# Changing a minibinder against a Sphingomonas STAS/SEC14 domain protein

The target was a STAS/SEC14 domain-containing protein from Sphingomonas.

Target sequence: MFSFVYDNNAHILRISVEGLWAPEDVPALAAALGSAARRASAIRDDFDVIVESLDFPLQADDVADALSDIMRVGMALTTGHAAVVVGSLANREQAERTLAHPHLRVFMSMEEAQRWLAEAGAARRGAGVR

Starting binder sequence: QEELKEELRRALERRLKRLNGDWSAKEVEFLVEILLAVARRSGDPSDVERAVDAVEEVIADEARRRRRR

Backbone model:
């Protein structure tokens, strides 16, 4: 199960995921993400992403690999940063192995993730580079 | 591999056109890359077809919601 919420104050696309997934759930997420990212980009094209996965158990390898592809390809939908929040050390280890990207970090706390996104956003606006 | 990517792009674009969607080229390419990743892992064409069906269903549901509101 997944849902999307856009935080207009922080310009963060919040993605919540939970439960044990079948491989078919991943393309469905991708389609919803593409639509949500288009809307977020229309507001501000450097929006950030936070993935709330506190109730998301370890997934089978095929699902985990497919989610890794979504993150890798999906980072092209924004110039912002992505924070992935996991609920266990095991999930952290799987995420860090499969979700490696320069603009992506894995956290075990929503608060730490939100703080990091705010810091990364301030640094981007200060740089002003194109 | 490029032949499969082009085949997937054409299939996806046909389905999006039937739904009268306004997806950008960037969003289409994102979906194509995801479907290509499914194809590379599965090796079974029916898994790819199920993935395309799942994508189309999400798009159709969003299009219905926006038109009917």
């Amino acid at each position: 199960m997944f849902s999307f919420v856009y935080d207009n104050n922080a310009h963060i696309l919040r993605i919540s995921v939970e439960g044990l997934w079948a491989p078919e759930d991943v393309p469905a997420l991708a389609a919803a993400l593409g639509s949500a990212a288009r809307r977020a980009s229309a507001i501000r094209d450097d929006f950030d992403v936070i993935v709330e996965s506190l109730d998301f158990p370890l997934q089978a390898d095929d699902v985990a690999d497919a989610l890794s592809d979504i993150m890798r390809v999906g980072m092209a939908l924004t110039t912002g940063h992505a924070a992935v929040v996991v609920g266990s050390l095991a999930n952290r280890e799987q995420a860090e192995r499969t979700l490696a990207h320069p603009h992506l970090r894995v956290f075990m706390s929503m608060e730490e993730a939100q703080r990091w996104l705010a810091e990364a956003g301030a640094a981007r606006r200060g740089a002003g580079v194109r | 591999q490029e032949e499969l990517k082009e085949e997937l792009r054409r299939a996806l674009e046909r389905r999006l056109k039937r739904l009268n969607g306004d997806w950008s080229a960037k969003e289409v390419e994102f979906l194509v890359e995801i479907l290509l990743a499914v194809a590379r892992r599965s090796g079974d064409p029916s898994d790819v077809e199920r993935a395309v069906d799942a994508v189309e269903e999400v798009i159709a549901d969003e299009a219905r919601r926006r038109r009917r509101r």

All structures and binding effects described here were computed, not measured.

Step 1. With A37R, the binder was predicted to hold the target more avidly. A37, in the binder's second helix, had only rested against target D69. The longer, positively charged arginine formed a salt bridge with that aspartate and also reached target V73, which probably accounted for the gain. This design became the parent sequence, on which further changes were made.

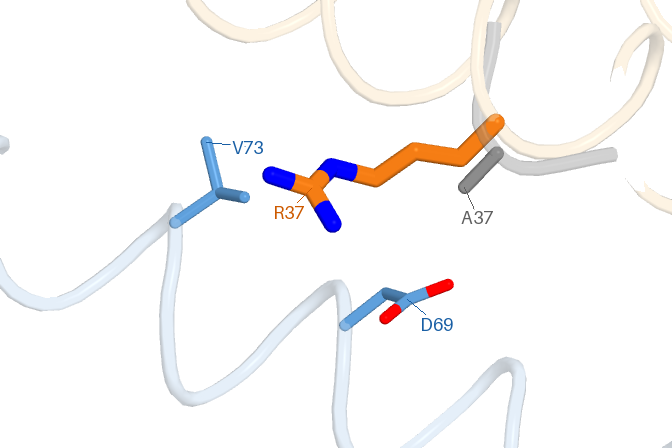
A37R beside target D69 and V73, with the old side chain in gray, the new one in orange and target residues in blue. The close-ups each come from a single predicted structure, whose polar contacts are dashed; the discussion ignores those that don't recur across predictions.

Step 2. F30Y, E62D and R66N together were judged neutral for predicted binding. F30 had lain against target A30, L33, G34, V73, G74 and L77. Tyrosine kept most of this nonpolar patch, losing L33 but adding a hydrogen bond to the A30 backbone. In the third helix, D62 kept the salt bridge to target R39 but lost the hydrogen bond to S35. Neither residue at position 66 made lasting contact. The changes were not kept.

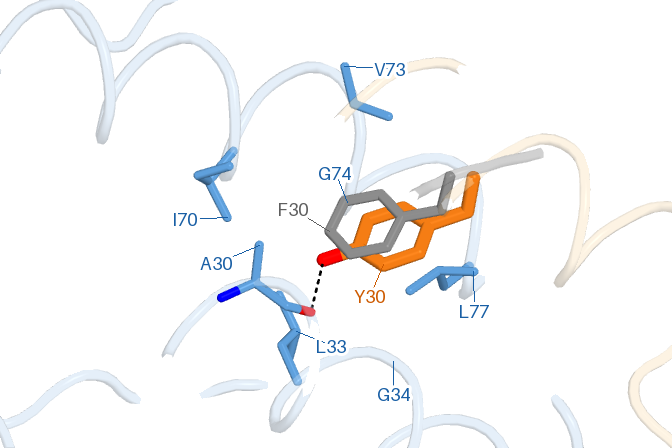
F30Y among target A30, L33, G34, I70, V73, G74 and L77.

Step 3. After R66W, computed affinity was essentially unchanged. The tryptophan lay against target R39, where the arginine had made no stable contact. Aromatic rings can pair favorably with arginine, but this pairing apparently added little, and the parent sequence stayed.

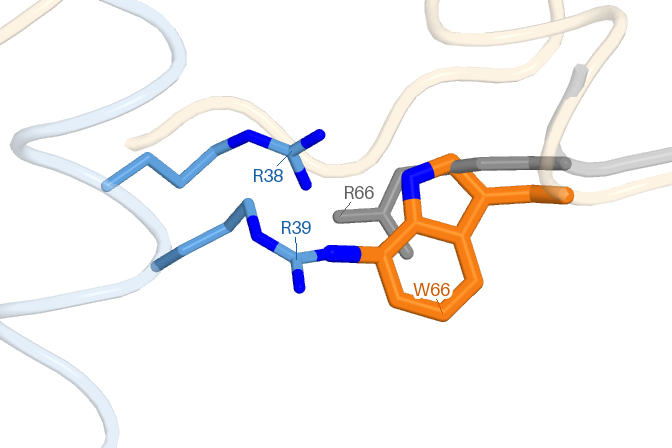
R66W near target R38 and R39.

Step 4. Carrying E27R, D44N and A51Y, the design was predicted to be a weaker binder than the parent sequence. E27, in the second helix, had formed a salt bridge with target R38, and arginine put a like charge there instead. Loop position 44 stayed out of contact, while Y51 extended from target P27 to P23 and E24. Repulsion was the likeliest cause, though this step did not isolate it. All three were dropped.

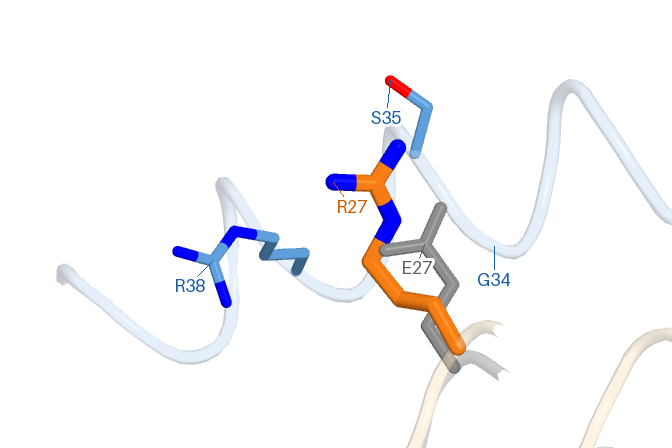
E27R beside target G34, S35 and R38.

Step 5. With E62D alone, modelled binding stayed about where it was. Aspartate is one carbon shorter than glutamate, yet here it kept both the hydrogen bond to target S35 and the salt bridge to R39. Either acid seemed to serve, and the parent sequence was retained.

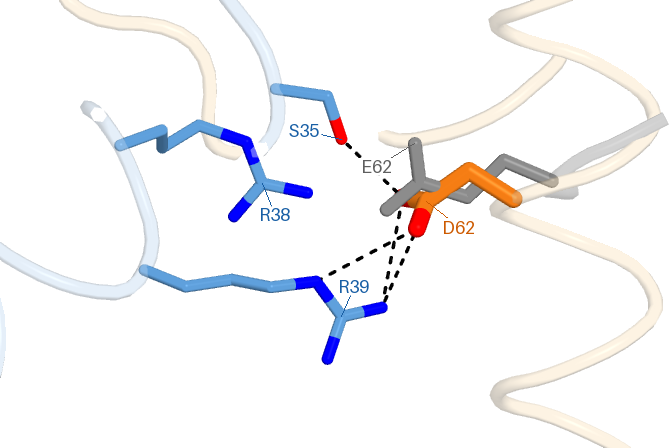
E62D beside target S35, R38 and R39.

Step 6. On this prediction, V38M, I59L and E62D together made binding much stronger. Binder V38 and I59 had made no lasting contact with the target, whereas M38 reached target P27 and L59 met A31. D62 held on to S35 and now paired with both target R38 and R39. Since E62D alone had been neutral, the gain probably required one or both of the new nonpolar side chains. All three changes entered the parent sequence.

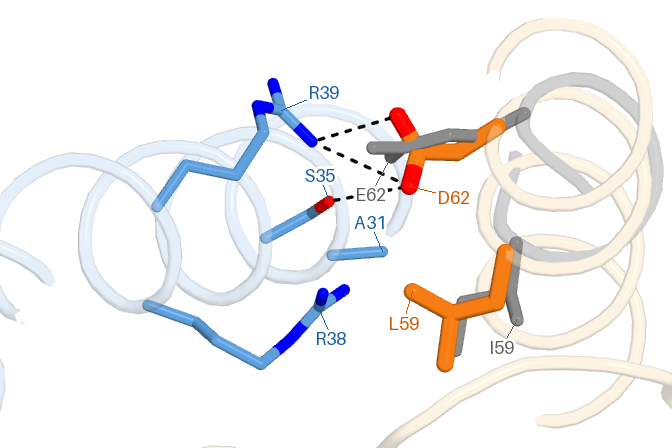
E62D and I59L with target A31, S35, R38 and R39.

Step 7. With F30V and I34M, the binder was expected to grip the target far less avidly. No reliable bound arrangement emerged, so the new contacts could not be read. F30 had covered the broad patch from target A30 to L77, and I34 had sat against target D69, I70 and V73. Valine was plausibly too small to replace the ring, although the flexible methionine may have contributed. Both were discarded.

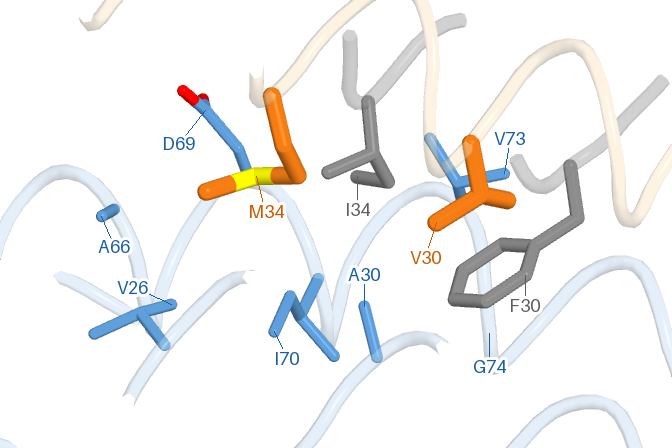
F30V and I34M near target A30, D69, I70, V73 and G74.

Step 8. D22N counted as neutral for predicted binding. This binder loop residue only grazed target R38, whether as aspartate or asparagine, so its charge seemed to matter little. The change was not adopted.

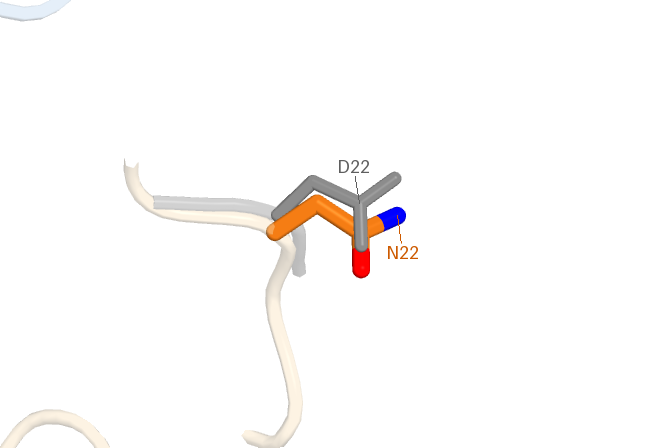
D22N, with no target residue close enough to be drawn.

Step 9. After E27I, I34R and A54G, computed affinity was sharply reduced, and the complex could not be modelled with confidence. Isoleucine could not replace the salt bridge from E27 to target R38. Arginine brought a charge to where I34 had met the nonpolar I70 and V73 of the target. Glycine, which tends to destabilize helices, replaced an alanine that had only brushed target P27 and A28. Any of these could have done harm, and none was kept.

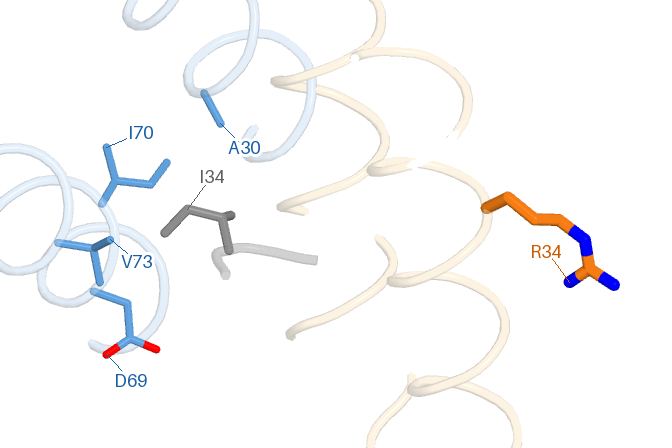
I34R, with the variant laid onto the earlier design's pose, near target A30, D69, I70 and V73.

Step 10. Carrying D22E, E27Y and R41I, the design was modelled as a far weaker binder than the parent sequence. E22 gained a backbone hydrogen bond with target R38. Y27 lay against target A37, R38 and L77, but gave up the salt bridge to R38 and a hydrogen bond to the S35 backbone. R41, in the second helix, had bonded to the backbone of target D65 and paired with D69, whereas isoleucine scarcely reached the target. Losing charge pairs at two separate sites probably outweighed the new contacts, and the set was dropped.

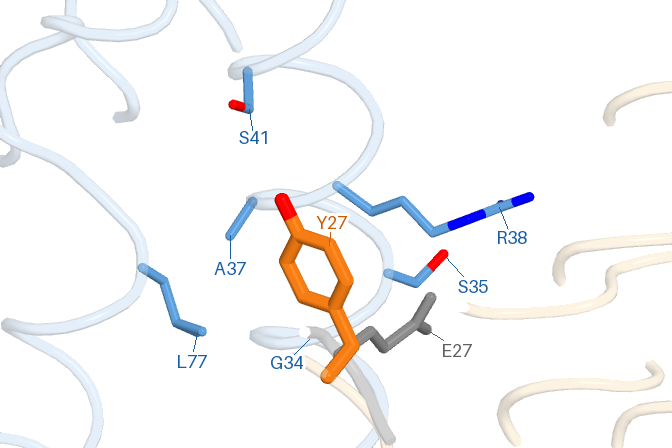
E27Y near target G34, S35, A37, R38, S41 and L77.

Step 11. With K26I and L59F, predicted binding fell steeply. Position 26 only skimmed target L77 before and after. F59 lost the contact that leucine had made with target A31, and nearby binder D62 lost its hydrogen bond to S35. The ring may have fitted poorly, but these small differences did not fully explain so large a fall. The parent sequence stayed.

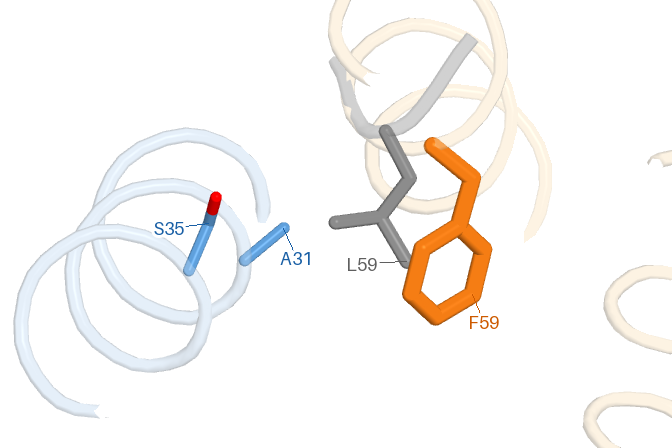
L59F near target A31 and S35.

Step 12. On this prediction, R37F made binding weaker. Phenylalanine still lay against target D69 and V73, and it removed a like charge near target R72, but it could not form the salt bridge to D69. Together with step 1, this suggested that the charge pair mattered more than bulk. R37 was retained.

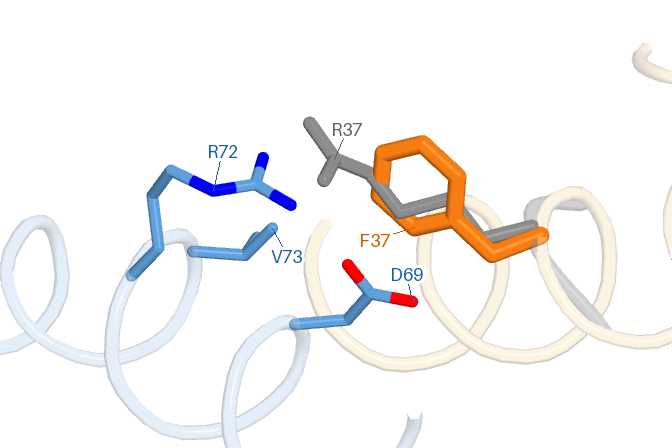
R37F beside target D69, R72 and V73.

Step 13. With A54I and R66E, the binder was predicted to bind more avidly. Where A54 in the third helix had made only glancing contact, isoleucine settled against target E24, P27 and A28, and binder R50 gained a salt bridge to E24. E66 turned a like-charge encounter with target R39 into a salt bridge. Earlier uncharged replacements at 66 had brought no gain, so relief of repulsion alone seemed an unlikely explanation. The credit could not be divided, and both changes joined the parent sequence.

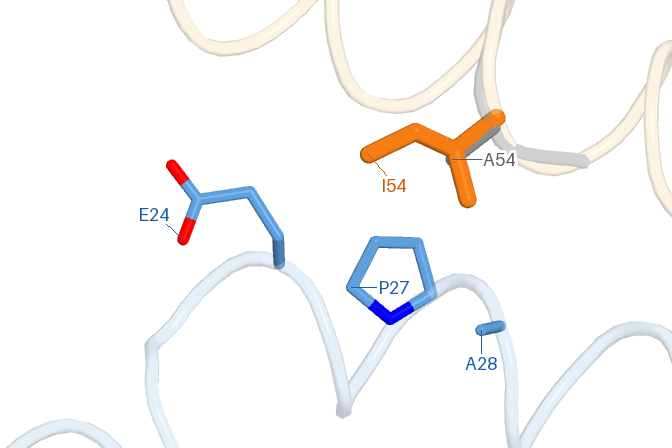
A54I beside target E24, P27 and A28.

Step 14. R37Y with R41M was judged a loss for predicted binding. Both arginines had formed salt bridges with target D69. Y37 lay along target D65, A66 and D69 without a charge to offer, and M41 made no lasting contact, giving up the hydrogen bond to the D65 backbone as well. This acidic part of the target again appeared to prefer positive partners, so the arginines stayed.

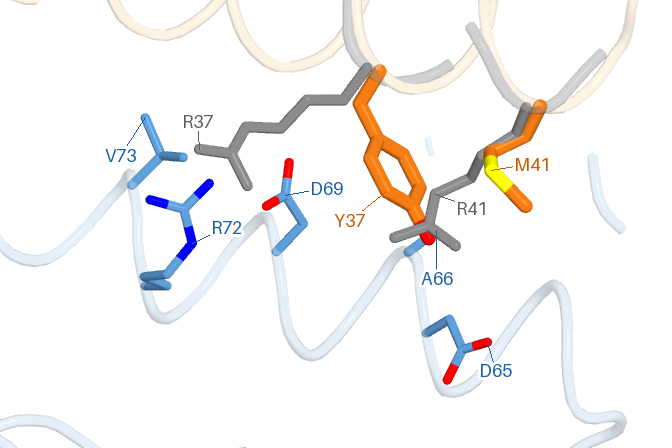
R37Y and R41M near target D65, A66, D69, R72 and V73.

Step 15. After F30L, E33R and D62S, computed affinity was greatly reduced. Of the broad patch that F30 had covered, leucine touched only target V73. R33 met V73 much as the glutamate had. S62 formed a hydrogen bond to target R39 but lost the S35 bond and both salt bridges. The losses at 30 and 62 were each plausible causes, and all three changes were rejected.

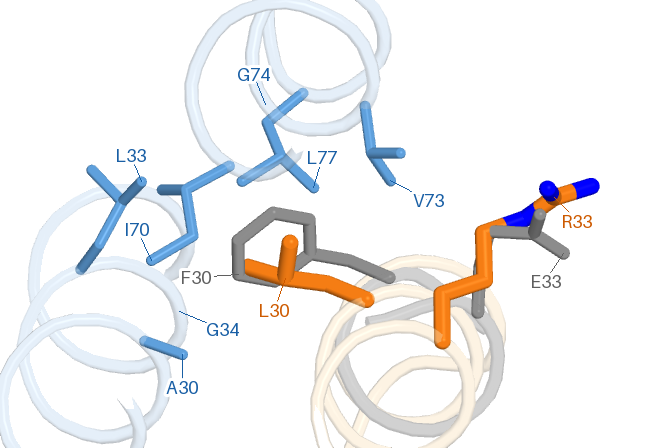
F30L and E33R near target A30, L33, G34, I70, V73, G74 and L77.

Step 16. Carrying A51Y, the design was predicted to bind about as well as the parent sequence. Tyrosine touched only target P27, as alanine had, so its bulk gained no new partner. Although the parent sequence had changed since step 4, this tolerance supported E27R as the likelier cause of that loss. The change was not kept.

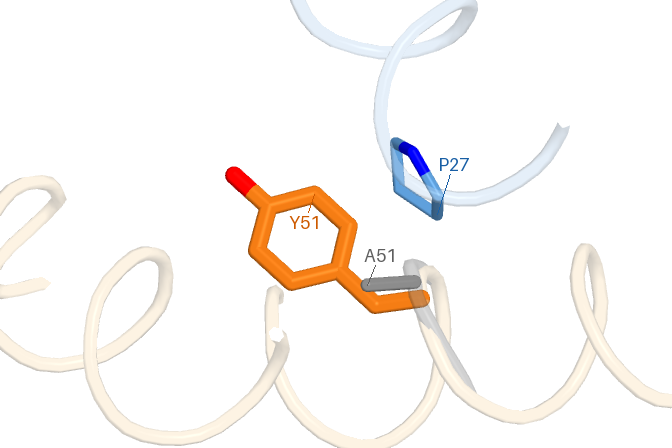
A51Y beside target P27.

The best design came from step 13 and carried A37R, V38M, A54I, I59L, E62D and R66E. Its interface was modelled with confidence, and it was predicted to bind far better than the starting binder.

Final binder sequence: QEELKEELRRALERRLKRLNGDWSAKEVEFLVEILLRMARRSGDPSDVERAVDIVEEVLADDARRERRR

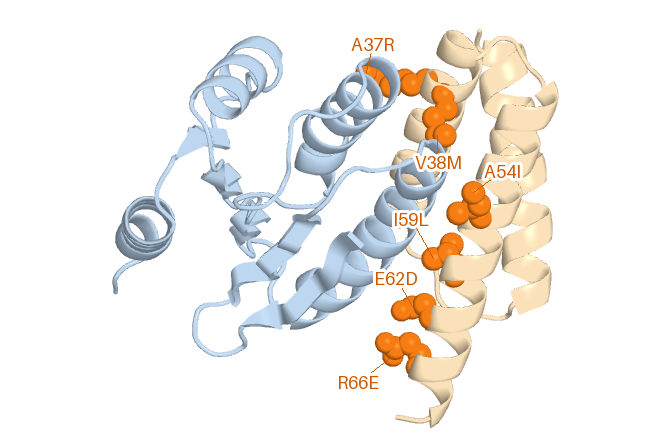
The whole final complex, with the target in pale blue, the binder in pale orange and side chains that differ from the start as orange spheres.

The predictions favored a nonpolar center flanked by matched charges. At the center, they favored an aromatic ring at binder position 30, over target A30, L33, G34, V73, G74 and L77, with I34 alongside against I70 and V73. Aliphatic side chains suited the target surface around P27, A28 and A31, where binder M38, I54 and L59, each introduced alongside other changes, joined V55 and V58. On one flank, target D65 and D69 favored arginines at binder positions 37 and 41. On the other, target R38 and R39 favored acids at 27, 62 and perhaps 66.

The predictions disfavored an uncharged ring at binder position 37. They also went against combinations that shrank F30, replaced I34, put phenylalanine at 59, or removed the charge at 27, 41 or 62. Extra bulk at 51 or 66 brought no predicted benefit.